Nanobody design against a SHOCT domain-containing protein from Pseudomonadota

Target sequence: MPPPAVRDPGVNDRQTRQQERIGQGVRSGELTKEEAKDLAAEQRAIRKEERAYKSDGKLTGEERKDLHQDQNAASKDIYQGKHDAEKR

Starting nanobody, numbered sequentially along the chain: EVQLVESGGGQVETGGSLRLSCQASGSISGIYSMAWFRQRPGKEREFVATIKSRNGGTTYGSSVKGRFTISRDNAKSTVYLQMNSLKPEDTAVYYCYALGLGDDSWGQGTQVTVSS

In silico complex, binder last:
Amino acid sequence: MPPPAVRDPGVNDRQTRQQERIGQGVRSGELTKEEAKDLAAEQRAIRKEERAYKSDGKLTGEERKDLHQDQNAASKDIYQGKHDAEKR
Amino acid sequence: EVQLVESGGGQVETGGSLRLSCQASGSISGIYSMAWFRQRPGKEREFVATIKSRNGGTTYGSSVKGRFTISRDNAKSTVYLQMNSLKPEDTAVYYCYALGLGDDSWGQGTQVTVSS
Repeated sequence: MPPPAVRDPGVNDRQTRQQERIGQGVRSGELTKEEAKDLAAEQRAIRKEERAYKSDGKLTGEERKDLHQDQNAASKDIYQGKHDAEKR
Repeated sequence: EVQLVESGGGQVETGGSLRLSCQASGSISGIYSMAWFRQRPGKEREFVATIKSRNGGTTYGSSVKGRFTISRDNAKSTVYLQMNSLKPEDTAVYYCYALGLGDDSWGQGTQVTVSS
């Protein structure tokens, strides 16, 4: 039986929140289809990074910092996408 | 799809420097980040450094931070790894990796050997 995956609850919670924000942006019209596609792909890329970092069974402090920094940048991208649409 | 061609590997003494290059071709507009990984003898492949296409942001593995620098030249579609203050434990096959918004791609690997 494989051991349970080591998870960072903060990183996972942020990933869920960002997916919700992107979906809401599409439903509200604040994000175009192309903006939402790019933002979703960015979230998938961050998940791929997390899996690669976890391949040895745990995240180091530097890897956790990187994942949070990636999510910070992604959150800013979502914010900017929604506010650019508002200025239109 | 993206094709990656690495170069710059070789043998160097402890304390020396090398610069690895990785040139990308093909559907490069879809690249989210480019990275270097390495596989040391008898060890699993491990993360070394990454650079984001969007803003040039970089992240380093703890064992190389302060000694290695990842950079890019967008005009040449090339990513570099400047490796300074090399140690015997840096001996590994170094792989270039492109994380695409669709698929990802690996280079063939280039050997770096650091002698005592």

All structures and binding outcomes described here were computed, and none was measured by experiment.

Step 1. The CDR3 swap p.Asp104Glu gave a better predicted binder than the starting design. Asp104 had made no lasting contact with the target, whereas Glu104 just reached target Lys48. Glutamate carries the same charge on a longer side chain, which may have helped it approach the lysine. Contacts also appeared elsewhere: binder Tyr32 met target Asp70, and framework residues Phe37 and Glu44 met target Tyr53 and Asp56, respectively, so the benefit may not have been purely local. This variant became the current lead.

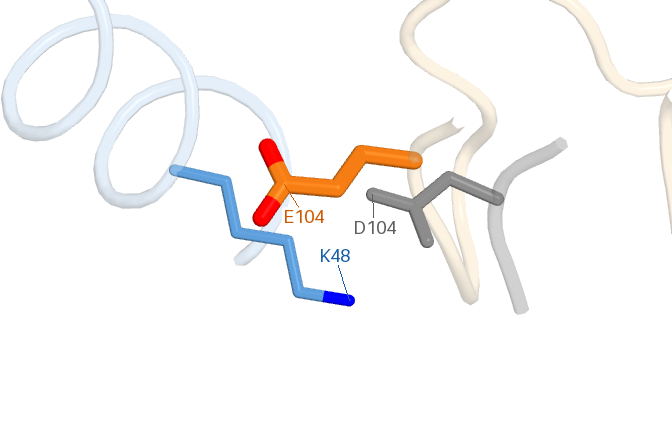
The p.Asp104Glu swap beside target Lys48, with the old side chain in gray, the new one in orange and the target in blue. Throughout, dashed lines are the polar contacts of just the one model drawn; a bond that most other predictions lack is treated as absent in the text.

Step 2. With p.Leu99Ala, in CDR3, the modelled interaction got far weaker. Leu99 had rested against Ala45, Lys48 and Glu49 on a target helix, where a leucine can cover both a methyl group and the hydrocarbon stems of charged side chains. The variant could not be placed reliably on the target. Losing that nonpolar cover was probably costly with the loop as it then stood, and the swap was dropped.

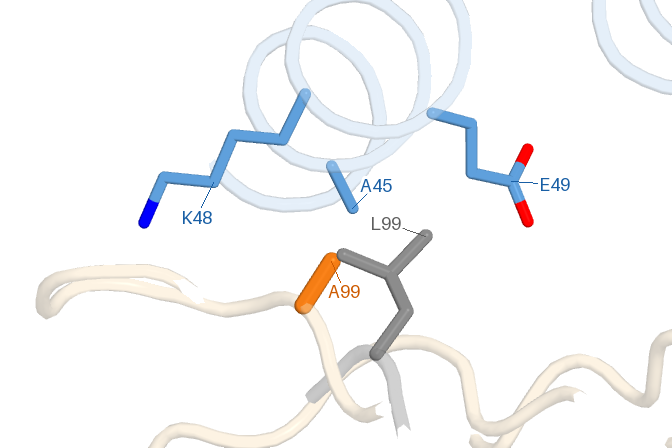
The p.Leu99Ala swap with target Ala45, Lys48 and Glu49.

Step 3. The CDR3 combination p.Leu101Val + p.Gly102Phe + p.Asp103Arg was a much poorer predicted binder. In the current lead, Leu101 lay against target Ala41, the Gly102 backbone hydrogen-bonded to target Lys48, and Asp103 grazed the same lysine. No dependable binding mode emerged for the variant. A shorter side chain at 101, added bulk at 102 or a positive charge near the lysine could each have contributed, but their effects could not be separated. None was kept.

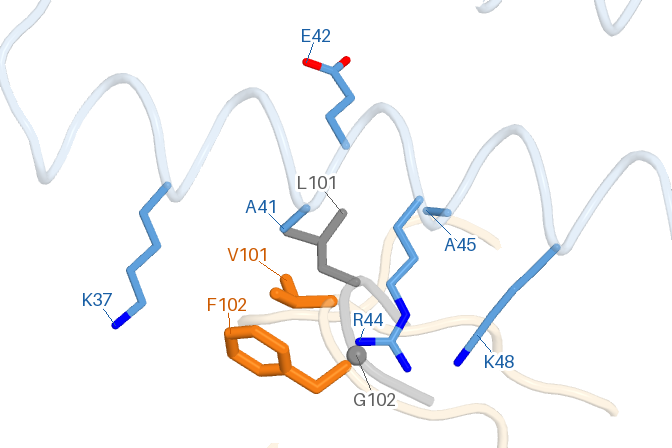
The p.Leu101Val and p.Gly102Phe swaps, with target residues including Ala41, Glu42, Ala45 and Lys48.

Step 4. Next came p.Leu99Met, and the modelled interaction got weaker, though by less than with alanine. The leucine's contacts with target Ala45, Lys48 and Glu49 gave way to an uncertain placement. Methionine is nonpolar and similar in size, but it is unbranched and more flexible, so it may have filled the space less snugly. Leu99 stayed.

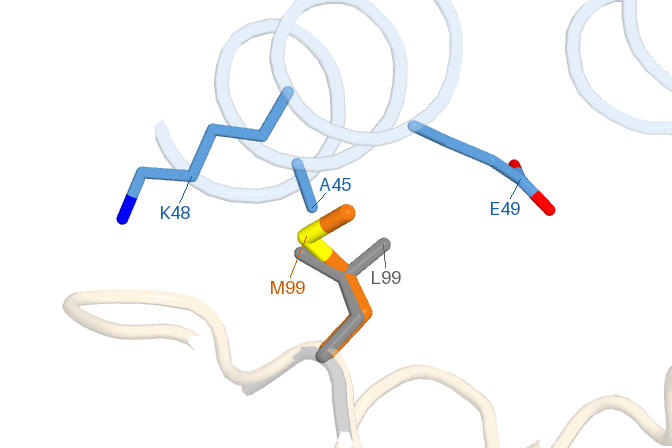
The p.Leu99Met swap beside target Ala45, Lys48 and Glu49.

Step 5. Changing all three CDRs with p.Tyr32Arg + p.Thr50Val + p.Gly100Arg produced a far poorer predicted binder. Tyr32 in CDR1 had covered target Ala45, Ile46 and Asp70. Thr50 in CDR2 had lightly touched target Glu49, Tyr53 and Asp66, and Gly100 in CDR3 had skimmed target Ala45. The variant had no well-defined position on the target. Although much of this surface is acidic, the arginines replaced a ring over a partly nonpolar patch and a glycine that may have had little room. No single swap could be blamed, and the set was discarded.

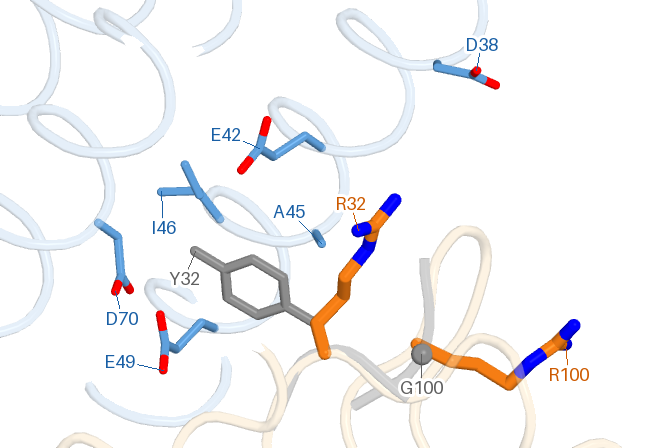
The p.Tyr32Arg and p.Gly100Arg swaps laid onto the earlier design's pose, with target residues including Glu42, Ala45, Ile46 and Asp70.

Step 6. After p.Thr59Ile, in CDR2, the modelled interaction was essentially unchanged. Thr59 had contacted target Glu62 and Asp66, hydrogen-bonding to the latter. Isoleucine has no hydroxyl for that bond and instead leaned on target Tyr53 and Asp66. Binder Tyr32 gained a contact with target Glu49, while binder Ser33 and the Phe47 backbone gained hydrogen bonds to target Glu49 and Ser55, respectively. However, the contacts that Tyr32, Phe37 and Glu44 had acquired in step 1 disappeared. Gains and losses apparently balanced, and the current lead kept threonine.

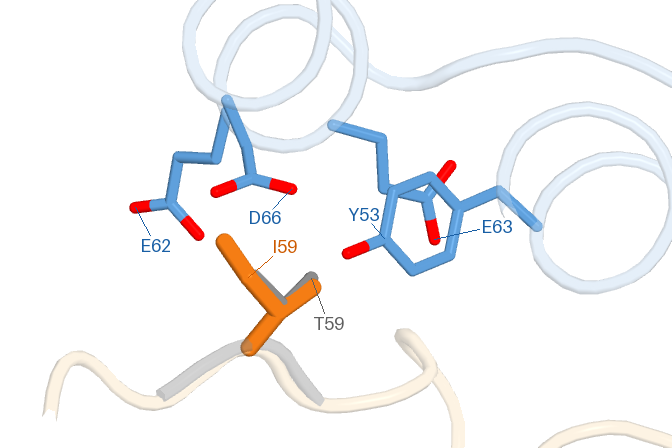
The p.Thr59Ile swap, with the old binder laid onto the new pose, near target Tyr53, Glu62, Glu63 and Asp66.

Step 7. The swap p.Tyr97Asp, at the base of CDR3, made the modelled interaction much weaker. Tyr97 had sat against target Ala52, and the aspartate variant settled into no trustworthy arrangement. A short, charged side chain is likely a poor substitute for a ring covering a methyl group, especially with acidic target Glu49 nearby. Tyrosine was retained.

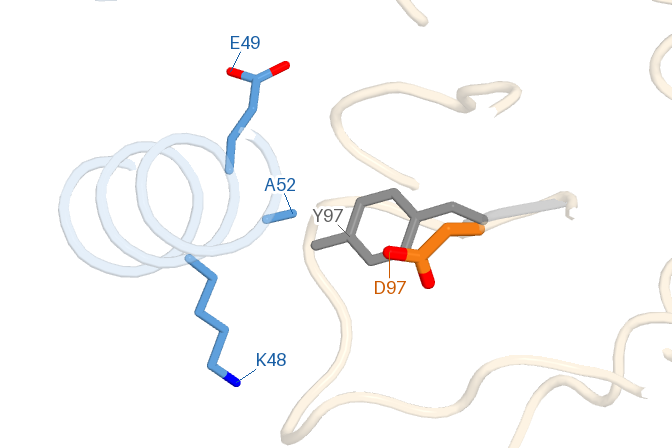
The p.Tyr97Asp swap laid onto the earlier design's pose, beside target Lys48, Glu49 and Ala52.

Step 8. A far poorer predicted binder resulted from p.Leu99Phe. Where leucine had fitted against target Ala45, Lys48 and Glu49, phenylalanine left the complex without a credible model. The rigid ring may have been too bulky for the space. Smaller, more flexible and larger replacements had now each fallen short as single swaps, suggesting that this version of the loop depended on leucine's shape. The current lead stood.

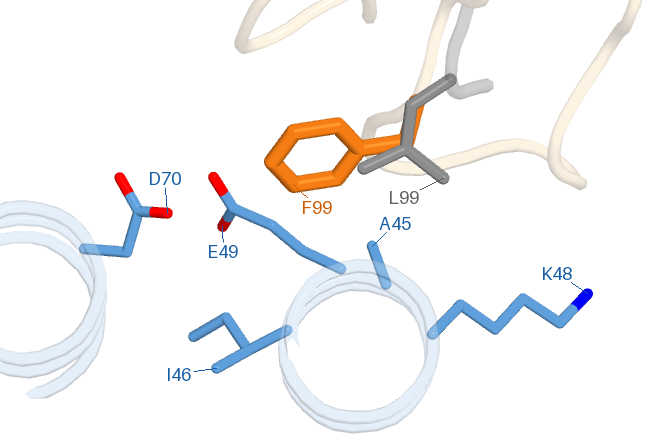
The p.Leu99Phe swap among target Ala45, Ile46, Lys48, Glu49 and Asp70.

Step 9. With p.Leu101Tyr, in CDR3, the modelled interaction got stronger. Leu101 had contacted target Ala41, and Tyr101 kept that contact while extending to target Glu42. A broad ring can span an alanine and the stem of a neighboring glutamate, with its hydroxyl tolerating the polar surroundings. That wider coverage plausibly explained the gain. The variant, carrying Tyr101 and Glu104, became the current lead.

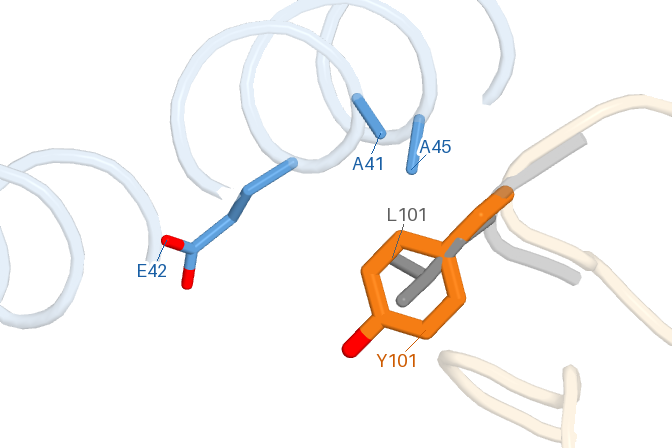
The p.Leu101Tyr swap beside target Ala41, Glu42 and Ala45.

Step 10. The combination p.Thr50Gln + p.Arg54Gly + p.Asp103Pro was a much poorer predicted binder. Arg54 in CDR2 had formed salt bridges with target Glu42 and Asp77 and rested on target Ala73. Thr50 had only brushed target Glu49, Tyr53 and Asp66, as Asp103 had target Lys48. The variant's position on the target was unresolved. Removing the charge at 54 was an obvious suspect, but glutamine could have crowded the interface and proline could have distorted CDR3. All three were set aside.

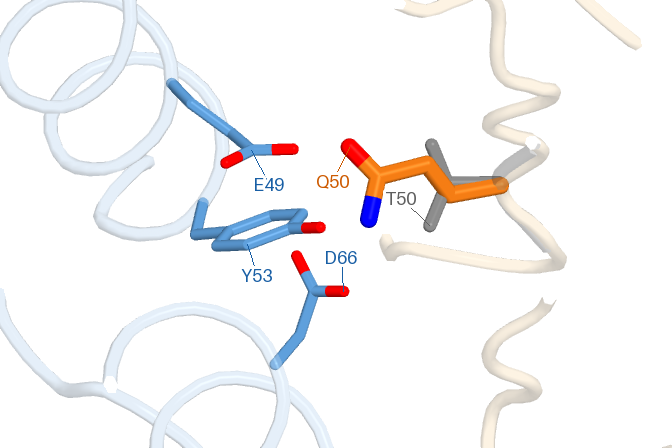
The p.Thr50Gln swap laid onto the earlier design's pose, with target Glu49, Tyr53 and Asp66.

Step 11. Across CDR2 and CDR3, p.Arg54Lys + p.Leu99Ala + p.Gly102Tyr yielded a better predicted binder. Lys54 kept the salt bridge to target Asp77 but gave up arginine's contacts with Glu42 and Ala73. Ala99 only skimmed target Ala45, Lys48 and Glu49, which leucine had covered. Tyr102 lay against target Ala41, whereas glycine had just grazed target Lys48. Elsewhere, binder Tyr32 and Ser33 engaged target Glu49, the serine through a hydrogen bond, and binder Tyr97 hydrogen-bonded to the backbone of target Lys48.

Alanine at 99 had been very costly in step 2, so its effect evidently depended on context. With tyrosines at 101 and 102, the loop may have relied less on leucine and been free to settle differently. No swap could be credited individually, and all three entered the current lead.

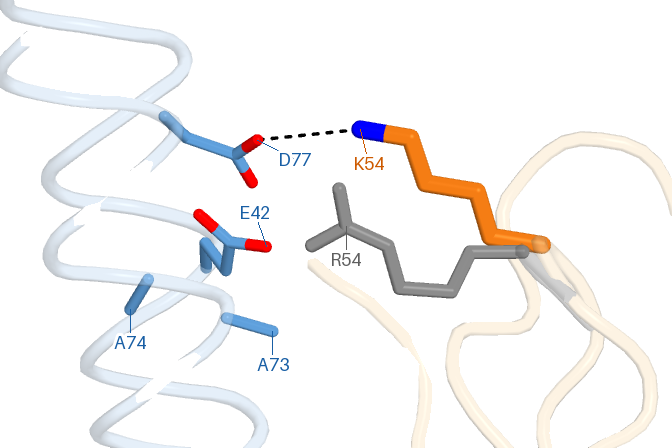
The p.Arg54Lys swap with target Glu42, Ala73, Ala74 and Asp77.

Step 12. The CDR1 swap p.Ile28Leu left the modelled interaction about as strong as before. Neither residue made a persistent contact with the target, consistent with a small effect from exchanging similar nonpolar side chains. A hydrogen bond appeared between binder Thr59 and target Gln69, without a clear overall benefit. Ile28 was kept.

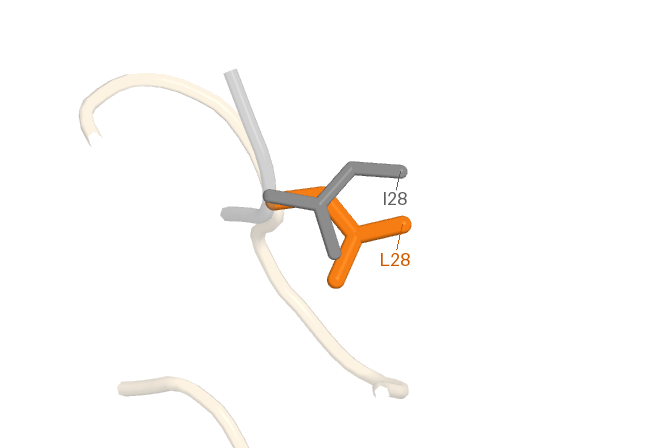
The p.Ile28Leu swap, with no target residue close enough to be drawn.

Step 13. The variant p.Ile28Leu + p.Gly30Ser + p.Asp103Ser was neither a better nor a poorer predicted binder. CDR1 positions 28 and 30 stayed out of steady contact with the target, and Ser103 in CDR3 touched target Lys48 as lightly as aspartate had. The negative charge at 103 therefore seemed dispensable. The current lead did not change.

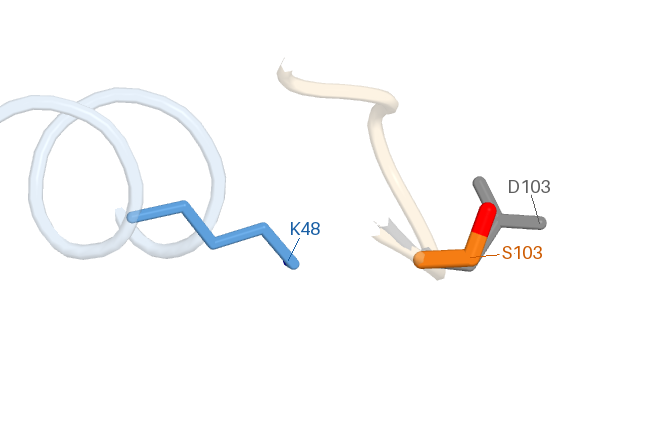
The p.Asp103Ser swap beside target Lys48.

Step 14. Under p.Tyr97Arg + p.Gly100Glu + p.Asp103Asn, all in CDR3, the modelled interaction got far weaker. Tyr97 had covered target Ala52 and hydrogen-bonded to the backbone of target Lys48. Gly100 had made glancing contact with target Ala45 and Lys48, and Asp103 with Lys48 alone. No reliable complex was obtained. Since position 103 had tolerated serine, losing the tyrosine or filling the space at 100 seemed likelier causes, though neither was isolated. The swaps were not adopted.

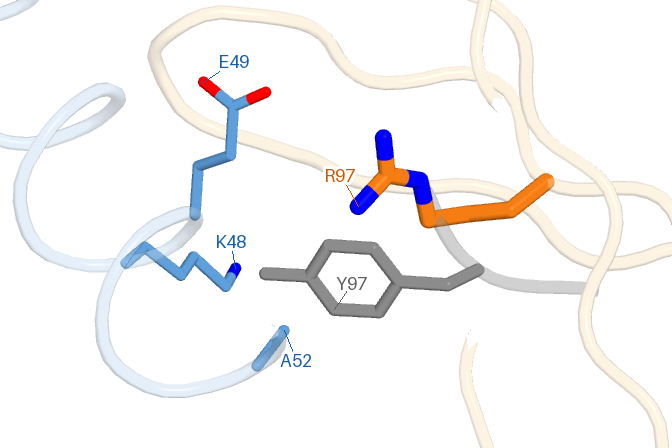
The p.Tyr97Arg swap with target Lys48, Glu49 and Ala52.

Step 15. A better predicted binder came from p.Gly30Ser + p.Met34Val + p.Asp103Ser. CDR1 positions 30 and 34 had no steady target contact before or after, and position 103 still only brushed target Lys48, so the contacts did not explain the gain. Both serines had been present in the neutral step 13, which hinted at a role for Val34. That position usually points into the nanobody core and might influence how CDR1 sits, but the swap was never tested alone. All three were carried into the current lead.

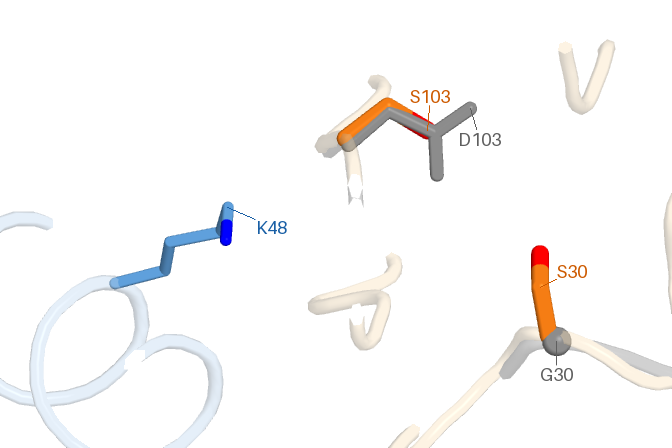
The p.Asp103Ser and p.Gly30Ser swaps, with target Lys48.

Step 16. With p.Tyr97Lys, in CDR3, the design was a far poorer predicted binder. Tyrosine's contact with target Ala52 and its hydrogen bond to the target Lys48 backbone were replaced by no firmly predicted arrangement. Both negative and positive single replacements had now fared badly here, suggesting that the ring, and perhaps its hydroxyl, mattered more than the sign of the charge. Tyr97 stayed.

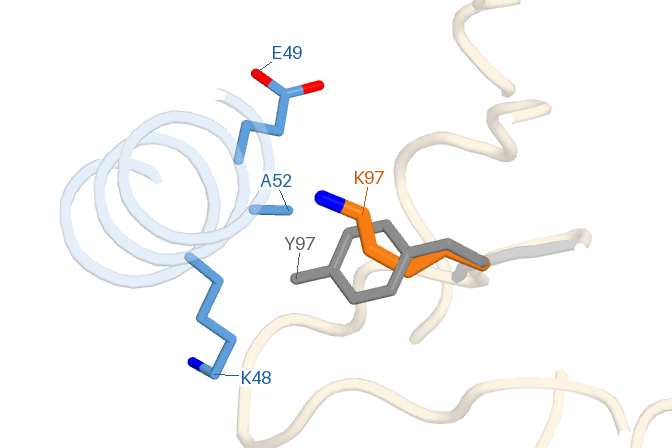
The p.Tyr97Lys swap laid onto the earlier design's pose, near target Lys48, Glu49 and Ala52.

The best design overall came from step 15 and carried p.Gly30Ser + p.Met34Val + p.Arg54Lys + p.Leu99Ala + p.Leu101Tyr + p.Gly102Tyr + p.Asp103Ser + p.Asp104Glu. It was a far better predicted binder than the start, and its interface was modelled with confidence.

Final sequence: EVQLVESGGGQVETGGSLRLSCQASGSISSIYSVAWFRQRPGKEREFVATIKSKNGGTTYGSSVKGRFTISRDNAKSTVYLQMNSLKPEDTAVYYCYAAGYYSESWGQGTQVTVSS

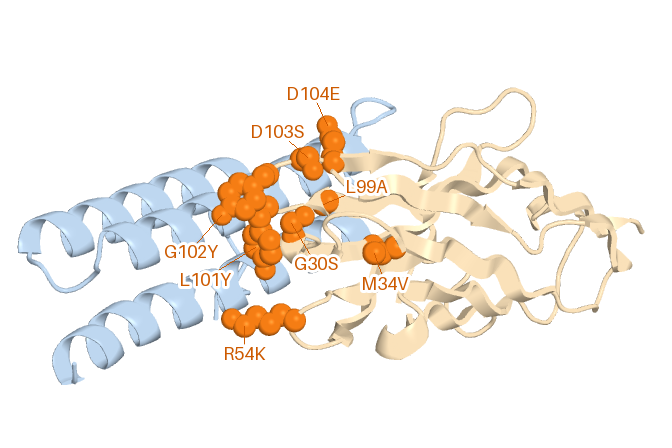
The whole final complex, with the target in pale blue, the binder in pale orange and side chains that differ from the start as orange spheres.

The predictions favored aromatic cover along the target's helical surface. Binder Tyr101 and Tyr102 lay over target Ala41, Tyr32 over Ala45 and Ile46, and Tyr97 over Ala52. Framework Phe37, Phe47 and Trp106 extended that cover around target Ala52 and Tyr53. Single swaps supported tyrosine at 97 and 101 most directly.

The modelled interface also paired the target's acidic residues with positive or hydroxyl-bearing side chains. Binder Lys52 formed salt bridges with target Glu49, Asp66 and Asp70, and binder Lys54 with Asp77. Binder Lys65 paired with target Glu62, although it also sat near the target's own, like-charged Lys65. Binder Ser33 and Thr59 hydrogen-bonded to target Glu49 and Asp66, respectively, though isoleucine was tolerated at 59. Target Lys48 was met by binder Glu104 and the Gly100 backbone.

The predictions argued against a charged residue at binder position 97, and against methionine or phenylalanine in place of Leu99. Alanine at 99 was favored only in the company of Lys54, Tyr101 and Tyr102. More tentatively, because the evidence came from combined swaps, they favored keeping Tyr32, Thr50, a positive charge at 54 and glycine at 100.